Biochemist: The site on SsgB, a sporulation-specific cell division protein from Streptomyces, mixes greasy side chains with acidic ones. A binder must cover the former without stranding the latter away from water. Ours is a 76-residue minibinder.

The target: MHYHVDQTLHMELVLPSGKRLAVPTRLHYATQDPFAAIIVFQTGTVHQVSWALARDTLTEGLNRPTGQGNVHVWPVGSGPDAELNLALSSPHGTAWLTAPLPVVAQWLGRTYHLVPAGQEVSGLDMDAELSRLLDGAA

The starting binder: MKSLREILREIASGEADEEDIRELRAALSKHKNDNVFRSKILVAIRGYRAHGLEDWASLYEVLLKLLEEEEEEEEQ

Folding the sequences together gives this model.
Amino acid sequence: MHYHVDQTLHMELVLPSGKRLAVPTRLHYATQDPFAAIIVFQTGTVHQVSWALARDTLTEGLNRPTGQGNVHVWPVGSGPDAELNLALSSPHGTAWLTAPLPVVAQWLGRTYHLVPAGQEVSGLDMDAELSRLLDGAA
Amino acid sequence: MKSLREILREIASGEADEEDIRELRAALSKHKNDNVFRSKILVAIRGYRAHGLEDWASLYEVLLKLLEEEEEEEEQ
């Protein structure tokens, strides 16, 4: 049985000038890819760009700086105005984005309600998902 | 008909049929320079290894190696 948990939100791209630009964003989690959190930047536009992160890396980033390779995640502040920061690197440079931390945390909580930590492989048809990965796309 | 899991195991052991390798490489070429595809493989390797499923993590590592070989050929 295939389920997903989506959340739309506005992130902010922080430019070198300090100006902040709103970026419509969709957070996506699917039971077929139970280790991954997908962030879809500029969702619903022709410029849409996706990044995949380990769900547990994103969750750790709610509490302390973390990351691997091209992705760094860290929290700033506390309470309802806390921000989750992402630094994403590519050959074109590094992008710095912020998101409302409580919104990301609530969405992650919904994903863990659906697939608890440590239970990611329970009920996963691993042969089917390996084949589906090669068919592309999903 | 062989499963993708069987083909990847055979590639890792050096026993794979050349036609199976060719078909897998053709399927992978559609995903060259696809950051989401590559990241899903990396995340899966990490996740399976964390669950003690080394056999499955190794299958995804074979897949990653083949993807990297396809990307390397395009650079020439």
């Amino acid at each position: 049985m295939h389920y997903h948990v989506d959340q739309t939100l506005h992130m902010e791209l922080v430019l070198p000038s300090g100006k902040r630009l709103a970026v419509p964003t969709r957070l996506h989690y699917a039971t077929q890819d139970p280790f991954a959190a997908i962030i879809v930047f500029q969702t619903g536009t022709v410029h849409q760009v996706s990044w995949a992160l380990a769900r547990d890396t994103l969750t750790e980033g709610l509490n302390r700086p973390t990351g691997q390779g091209n992705v760094h995640v860290w929290p700033v502040g506390s309470g309802p105005d806390a921000e989750l920061n992402l630094a994403l690197s590519s050959p074109h440079g590094t992008a710095w984005l912020t998101a409302p931390l409580p919104v990301v945390a609530q969405w992650l909580g919904r994903t863990y309600h659906l697939v608890p930590a440590g239970q990611e492989v329970s009920g996963l048809d691993m042969d089917a998902e390996l084949s589906r990965l090669l068919d592309g796309a999903a | 008909m062989k499963s993708l899991r069987e083909i990847l195991r055979e590639i890792a052991s050096g026993e794979a049929d050349e036609e199976d390798i060719r078909e897998l490489r053709a399927a992978l070429s559609k995903h060259k320079n696809d950051n989401v595809f590559r990241s899903k493989i990396l995340v899966a390797i990490r996740g399976y290894r964390a669950h003690g499923l080394e056999d499955w993590a190794s299958l995804y590592e074979v897949l990653l190696k083949l993807l990297e070989e396809e990307e390397e050929e395009e650079e020439q």

Structural biologist: All structures and binding changes here are computed, and none is confirmed by measurement. The binder's third helix lies against the target's strands and Phe35, while its other helices meet the target helix bearing Leu130 and Leu134. Each variant is compared with the current lead, initially this starting binder.

Biochemist: A colleague thinks R5K with V43G binds more poorly. Do you agree?

Structural biologist: Yes, far more poorly, by prediction. The binder's Val43 nestles against the target's Phe35, Ala36, Leu53 and Ala54, and glycine, which also destabilizes helices, hardly reaches them. Lys5 loses arginine's salt bridge to target Asp127. I suspect the emptied space, though neither substitution appears alone.

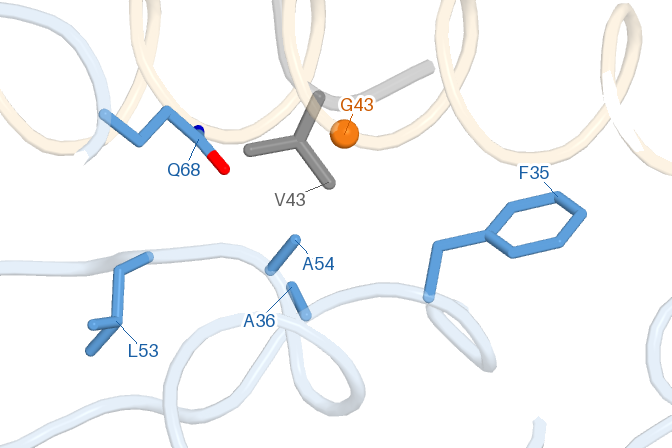
V43G beside target Phe35, Ala36, Leu53 and Ala54, with the old side chain gray, the new orange and target residues blue. Only one of the repeated predictions is pictured each time, with dashes for its possible hydrogen bonds; the text goes by what most predictions agree on, which may be fewer bonds.

Biochemist: Assume K40E and W56Y are introduced. Is binding predicted to drop?

Structural biologist: Yes, steeply. The binder's Lys40 pairs with target Asp33, so glutamate brings like charges together, despite finding target Arg132. The smaller Tyr56 keeps target Met126 and reaches Leu124, but gives up Asp127 and Leu130.

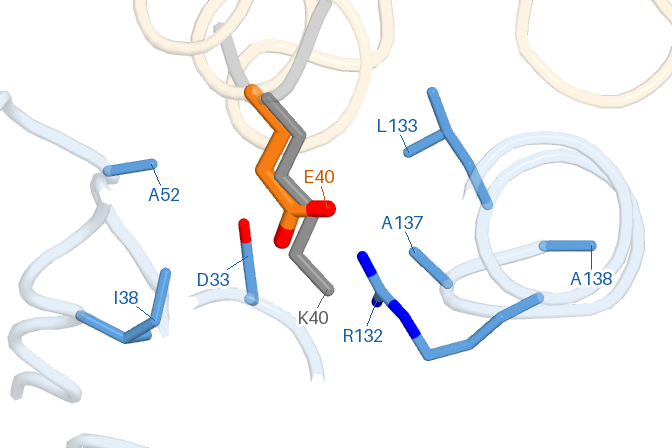
K40E near target Asp33, Ile38, Arg132 and Leu133.

Biochemist: Is H31K with N35L worth it?

Structural biologist: Probably, since a gain in binding is predicted. The binder's Asn35 has no steady partner, whereas leucine rests on target Trp51. Lys31 gives up histidine's hydrogen bond to the backbone of target Leu134. Covering the aromatic ring plausibly outweighs that loss. Both substitutions enter the current lead.

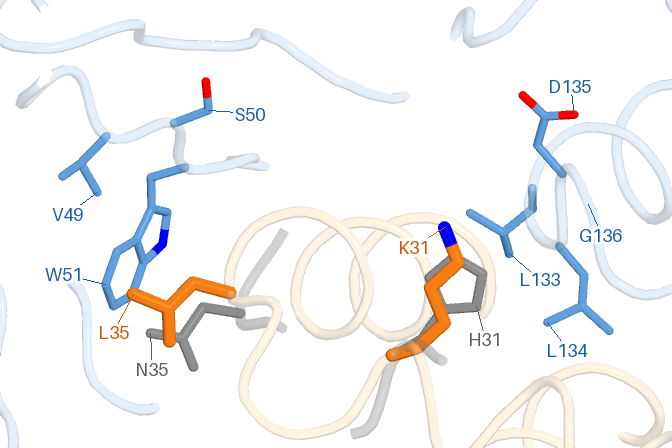
H31K and N35L with target Trp51, Leu133 and Leu134.

Biochemist: Could K31H with G47A cost the binder some grip?

Structural biologist: Yes, the modelled grip loosens greatly. His31 regains its backbone hydrogen bond and Ala47 meets target Phe35, but the binder's His51 loses target Glu120, and its Trp56 loses Leu130. Even an added methyl may push neighbours out of place.

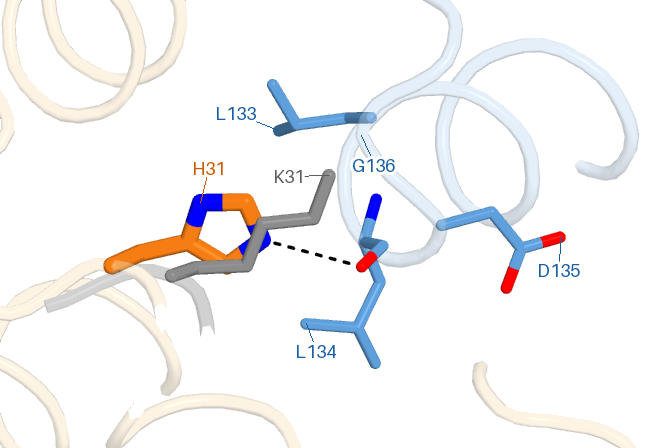
K31H beside target Leu133, Leu134, Asp135 and Gly136.

Biochemist: Will the target be bound less tightly after R5M and E23A?

Structural biologist: Yes, much less tightly, in the prediction. Met5 trades the salt bridge for packing on target Met126 and Asp127 and a backbone hydrogen bond, while the binder's Trp56 slips off Asp127 and Leu130. Position 23 has no steady contact either way, so its share is unclear.

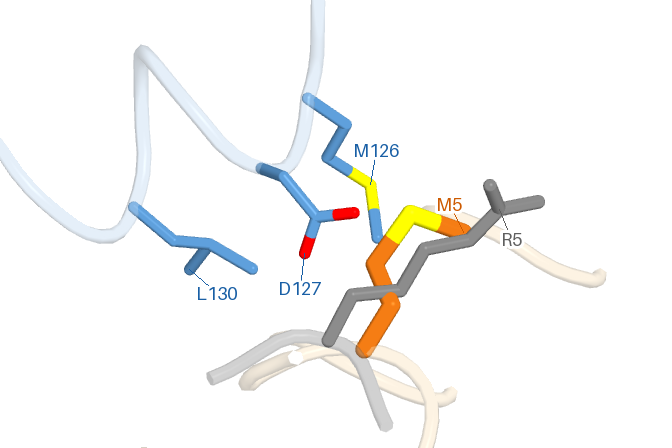
R5M with target Met126, Asp127 and Leu130.

Biochemist: My colleague expects poorer binding from L24I with W56S. Your opinion?

Structural biologist: The prediction agrees, by a wide margin. The binder's Trp56 spans target Met126, Asp127 and Leu130, while serine reaches only Met126, probably leaving greasy surface uncovered. Ile24 loses just a glancing touch on target Leu134.

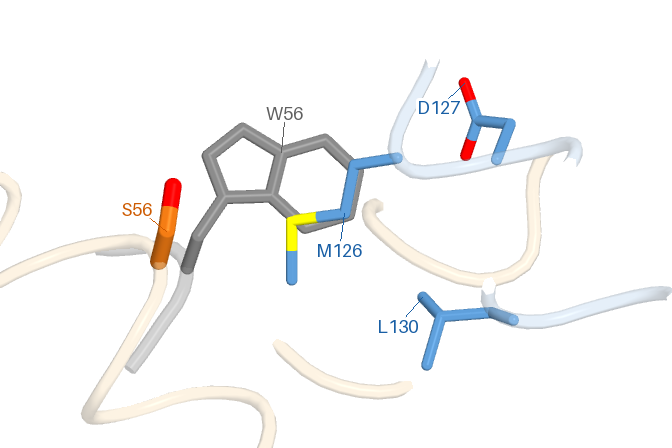
W56S with target Met126, Asp127 and Leu130.

Biochemist: Suppose we introduce Y48M and H51R. Does predicted binding drop?

Structural biologist: Yes, it drops. Arg51 forms salt bridges with target Asp56 and Glu120 but leaves Val121, and Met48 keeps target Phe35 but loses Met126. Exposed charge pairs compete with water and may not repay the packing of two rings.

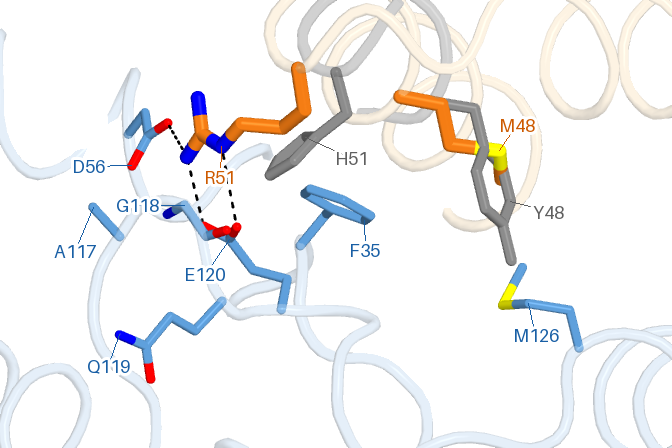
Y48M and H51R among target Phe35, Asp56, Glu120 and Met126.

Biochemist: What about F37W with L53M? Worth it?

Structural biologist: Probably not, as binding is predicted to fall sharply. The binder's Phe37 covers target Leu133 and Leu134; tryptophan hydrogen-bonds to the Leu133 backbone but abandons Leu134. Met53 keeps target Val121 and loses Met126. Both remain hydrophobic, so shape seems to matter too.

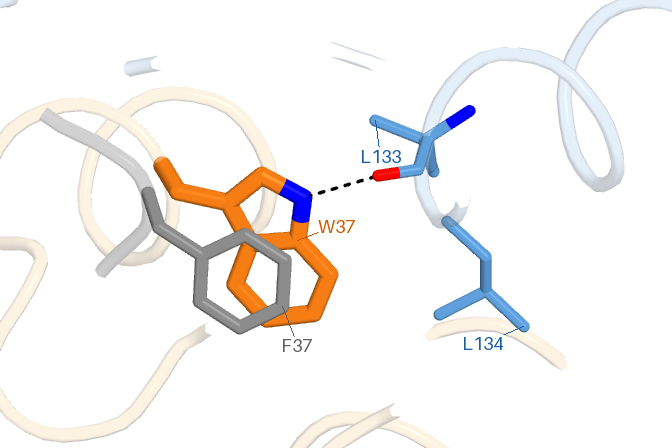
F37W beside target Leu133 and Leu134.

Biochemist: Might L35Y with Y48P loosen the grip?

Structural biologist: Yes, severely, by prediction. The variant has no reliable placement on the target, so I cannot describe new contacts. It replaces the binder residues covering target Trp51, Phe35 and Met126, and proline, lacking an amide hydrogen, may disrupt the third helix.

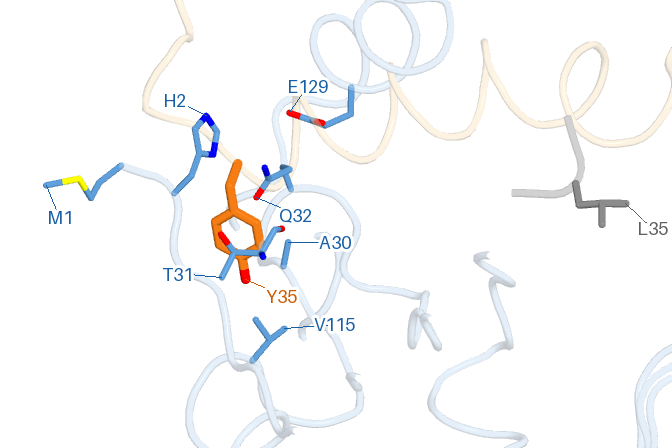
L35Y, with the variant laid onto the earlier design's pose, shown with target Ala30, Thr31, Gln32 and Glu129.

Biochemist: Is the target held less tightly after S39N and Y48W?

Structural biologist: Yes, far less tightly, as computed. Asn39 keeps serine's hydrogen bond to the backbone of target Ala52, and Trp48 adds target Val121 and Leu124 to Phe35 and Met126. The binder's Val43 loses Ala52, but the contacts hardly explain so large a fall.

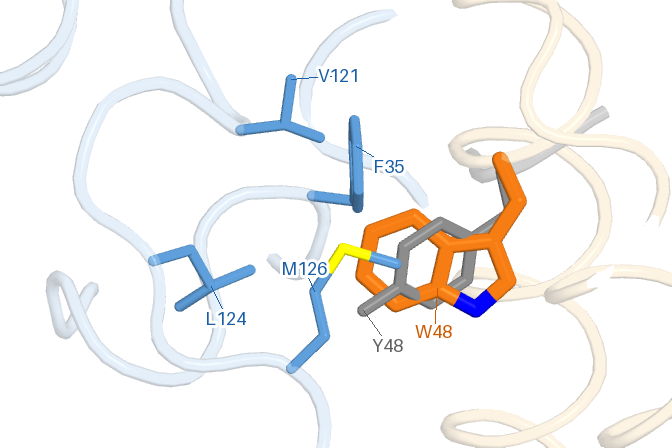
Y48W among target Phe35, Val121, Leu124 and Met126.

Biochemist: Is it true, as my colleague thinks, that R5A with L63Q binds more poorly?

Structural biologist: No, predicted binding is comparable. Ala5 loses the salt bridge to target Asp127, and Gln63, like the leucine it replaces, only brushes the target helix. That bridge therefore looks dispensable, and its loss alone is unlikely to explain the earlier falls. The current lead stays.

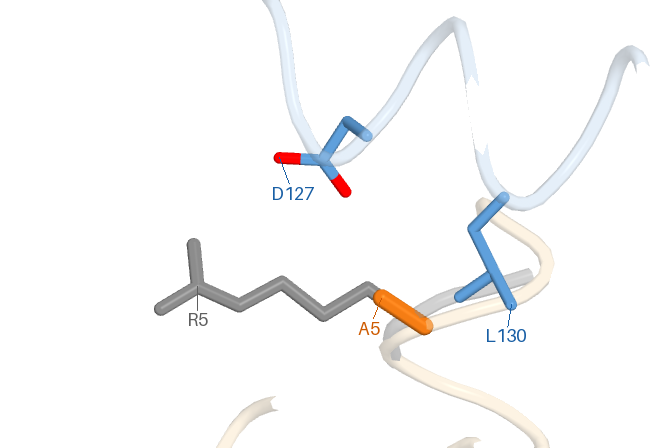
R5A near target Asp127 and Leu130.

Biochemist: Assume K31F and G47V go in. Is a drop predicted?

Structural biologist: Yes, a large one. Phe31 settles on target Leu134 and Gly136, and Val47 on Phe35. Yet the binder's Tyr48 loses target Met126, and its His51 again loses the hydrogen bond to Glu120, which suggests crowding around position 47.

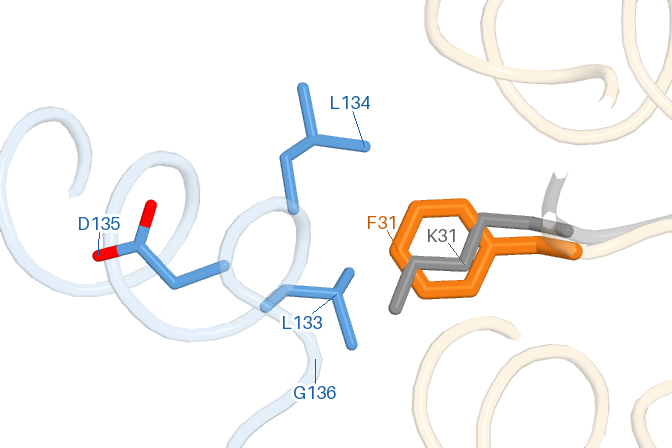
K31F with target Leu133, Leu134, Asp135 and Gly136.

Biochemist: I'm thinking about L4Y with G47L. Worthwhile?

Structural biologist: Probably not; predicted binding falls a long way. Tyr4 keeps leucine's contacts with target Leu130 and Leu134 and adds a hydrogen bond to Asp135. Leu47 meets target Phe35, but once more the binder's Tyr48 leaves Met126 and its His51 leaves Glu120.

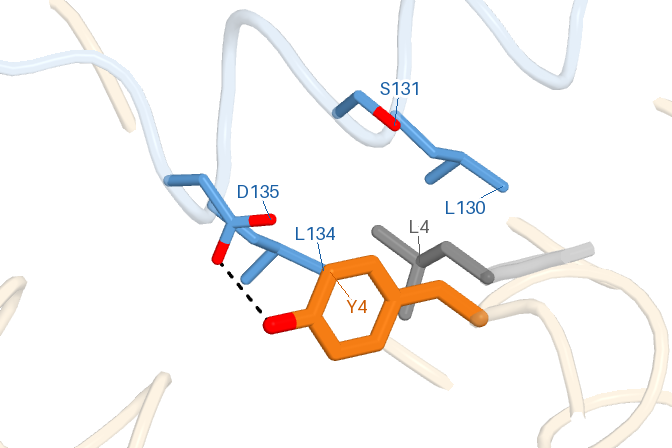
L4Y with target Leu130, Ser131, Leu134 and Asp135.

Biochemist: Could L4N with R5L cost some grip?

Structural biologist: No, the predicted grip tightens. Asn4 keeps only target Leu134, but Leu5 lies across Asp127, Leu130, Ser131 and Leu134. The binder's Arg9 takes over the salt bridge to Asp127, and its Lys31 hydrogen-bonds to the backbone of target Gly136. The pair apparently covers the greasy face while still satisfying the acid. Both join the current lead.

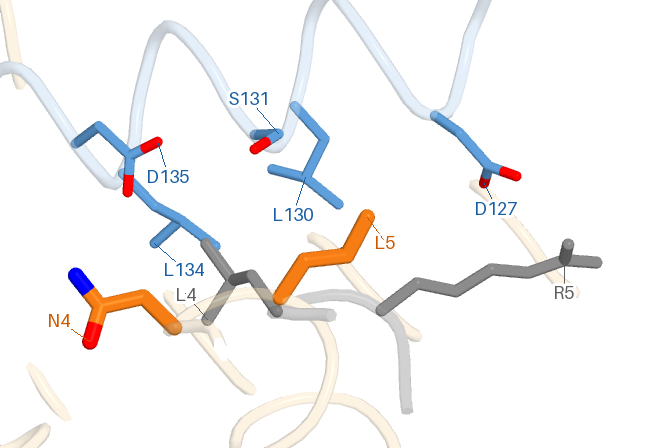
L4N and R5L, with the old binder laid onto the new pose, beside target Asp127, Leu130, Ser131 and Leu134.

Biochemist: Will binding be less tight after R46H and G47A?

Structural biologist: Yes, less tight in the model. The binder's Arg46 makes a salt bridge to target Asp56 and hydrogen bonds to Thr57 and Gln68. The shorter, mostly neutral histidine hydrogen-bonds to Asp56 and Gln68 but misses Thr57. Ala47 touches target Phe35, and the bond from binder His51 to Glu120 disappears again.

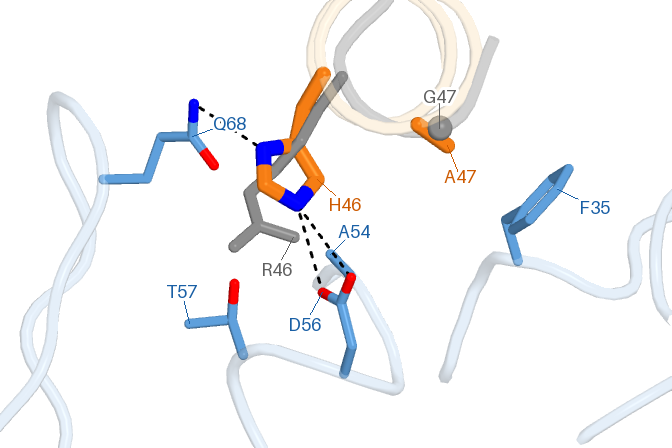
R46H and G47A with target Phe35, Asp56, Thr57 and Gln68.

Biochemist: My colleague suspects A44K with W56E binds more poorly. Does it?

Structural biologist: Yes, far more poorly, by prediction. Lys44 gains a salt bridge to target Asp33, but Glu56 retains only Met126 of tryptophan's partners and brings charge to a greasy patch. The binder shifts, and its Leu5 and Leu8 come off target Leu134.

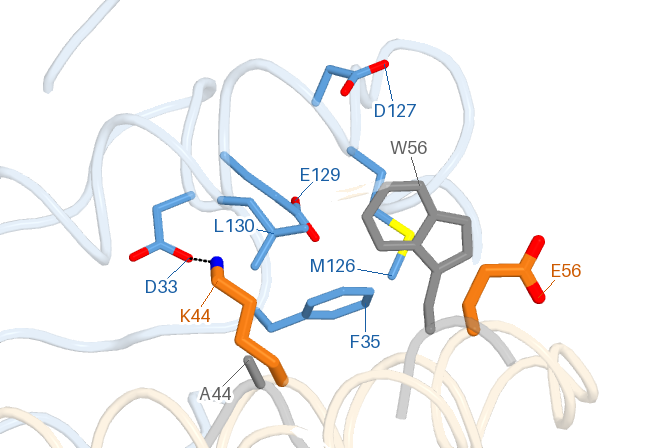
A44K and W56E among target Asp33, Met126, Asp127 and Leu130.

Biochemist: Suppose N33D and R38F are introduced. Is binding predicted to drop?

Structural biologist: Yes, heavily. Neither binder position has a steady target contact before or after, yet the pose moves, and the binder's Lys31 and Phe37 lose target Ala137. Direct contacts don't explain it; altered charge or folding might.

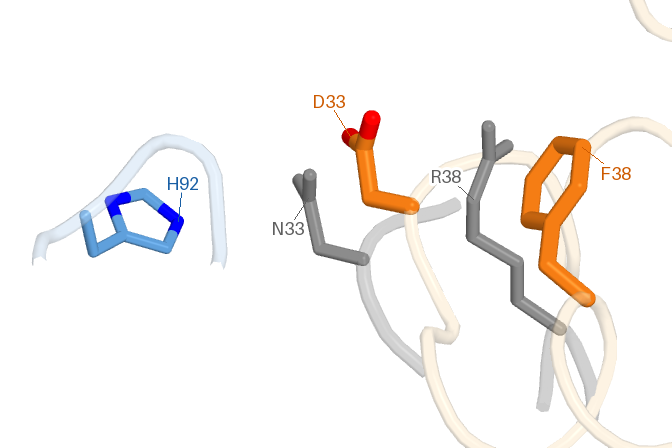
N33D and R38F, shown with target His92.

Biochemist: And K31Q with L53K, is that worth it?

Structural biologist: Probably not, with a large fall predicted. Gln31 loses lysine's hydrogen bond to the backbone of target Gly136 and only grazes Ala137. Lys53 still lies on target Val121 and Met126, but placing a charge against them may be costly.

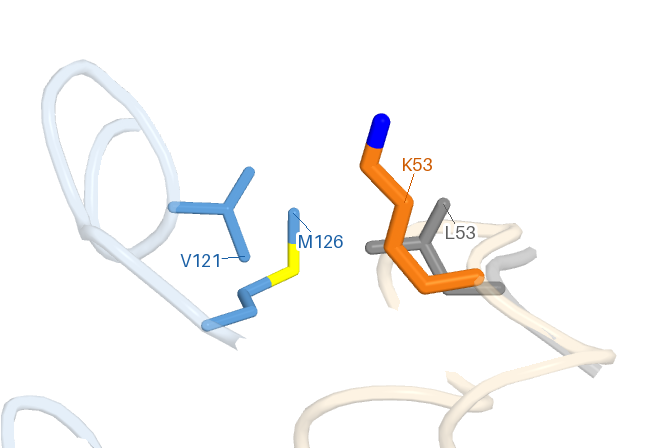
L53K beside target Val121 and Met126.

Biochemist: Which design comes out best overall?

Structural biologist: The one carrying L4N, R5L, H31K and N35L. It is predicted to bind far better than the start, with a confidently modelled interface.

Its sequence: MKSNLEILREIASGEADEEDIRELRAALSKKKNDLVFRSKILVAIRGYRAHGLEDWASLYEVLLKLLEEEEEEEEQ

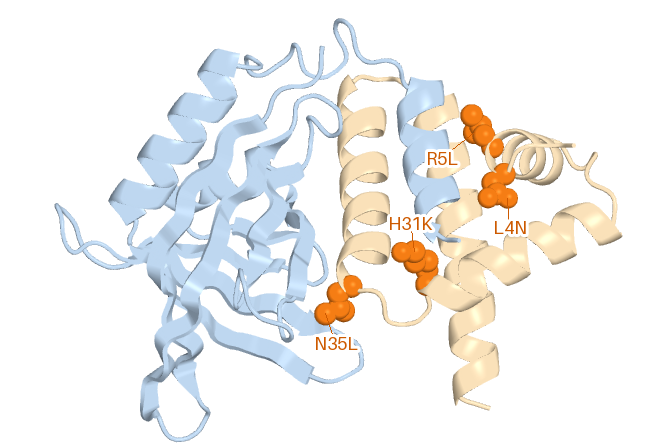
The whole final complex, with the target pale blue, the binder pale orange and side chains that differ from the start as orange spheres.

Biochemist: So what does this target want from a binder?

Structural biologist: The substitutions come in pairs, so single positions are inferences, but the predictions favor well-fitted hydrophobic cover. On the target's helix, that means binder Leu5, paired with Asn4, over Leu130 and Leu134, Phe37 on Leu133, and Trp56 across Met126 and Leu130. On the strands and loops, it means binder Leu35 on Trp51, Val43 against Phe35 and Ala54, and Tyr48, His51 and Leu53 around Val121.

They also favor polar groups with specific partners: binder Arg9 for target Asp127, Arg46 for Asp56, His51 for Glu120, and Ser39 and Lys31 for the backbone at Ala52 and Gly136.

In the binder, they argue against shrinking Val43 or Trp56, replacing Tyr48, adding any bulk at Gly47, putting an acid at position 40, or placing charge at 53 or 56. An added contact seems useful only when the surrounding ones are not made worse.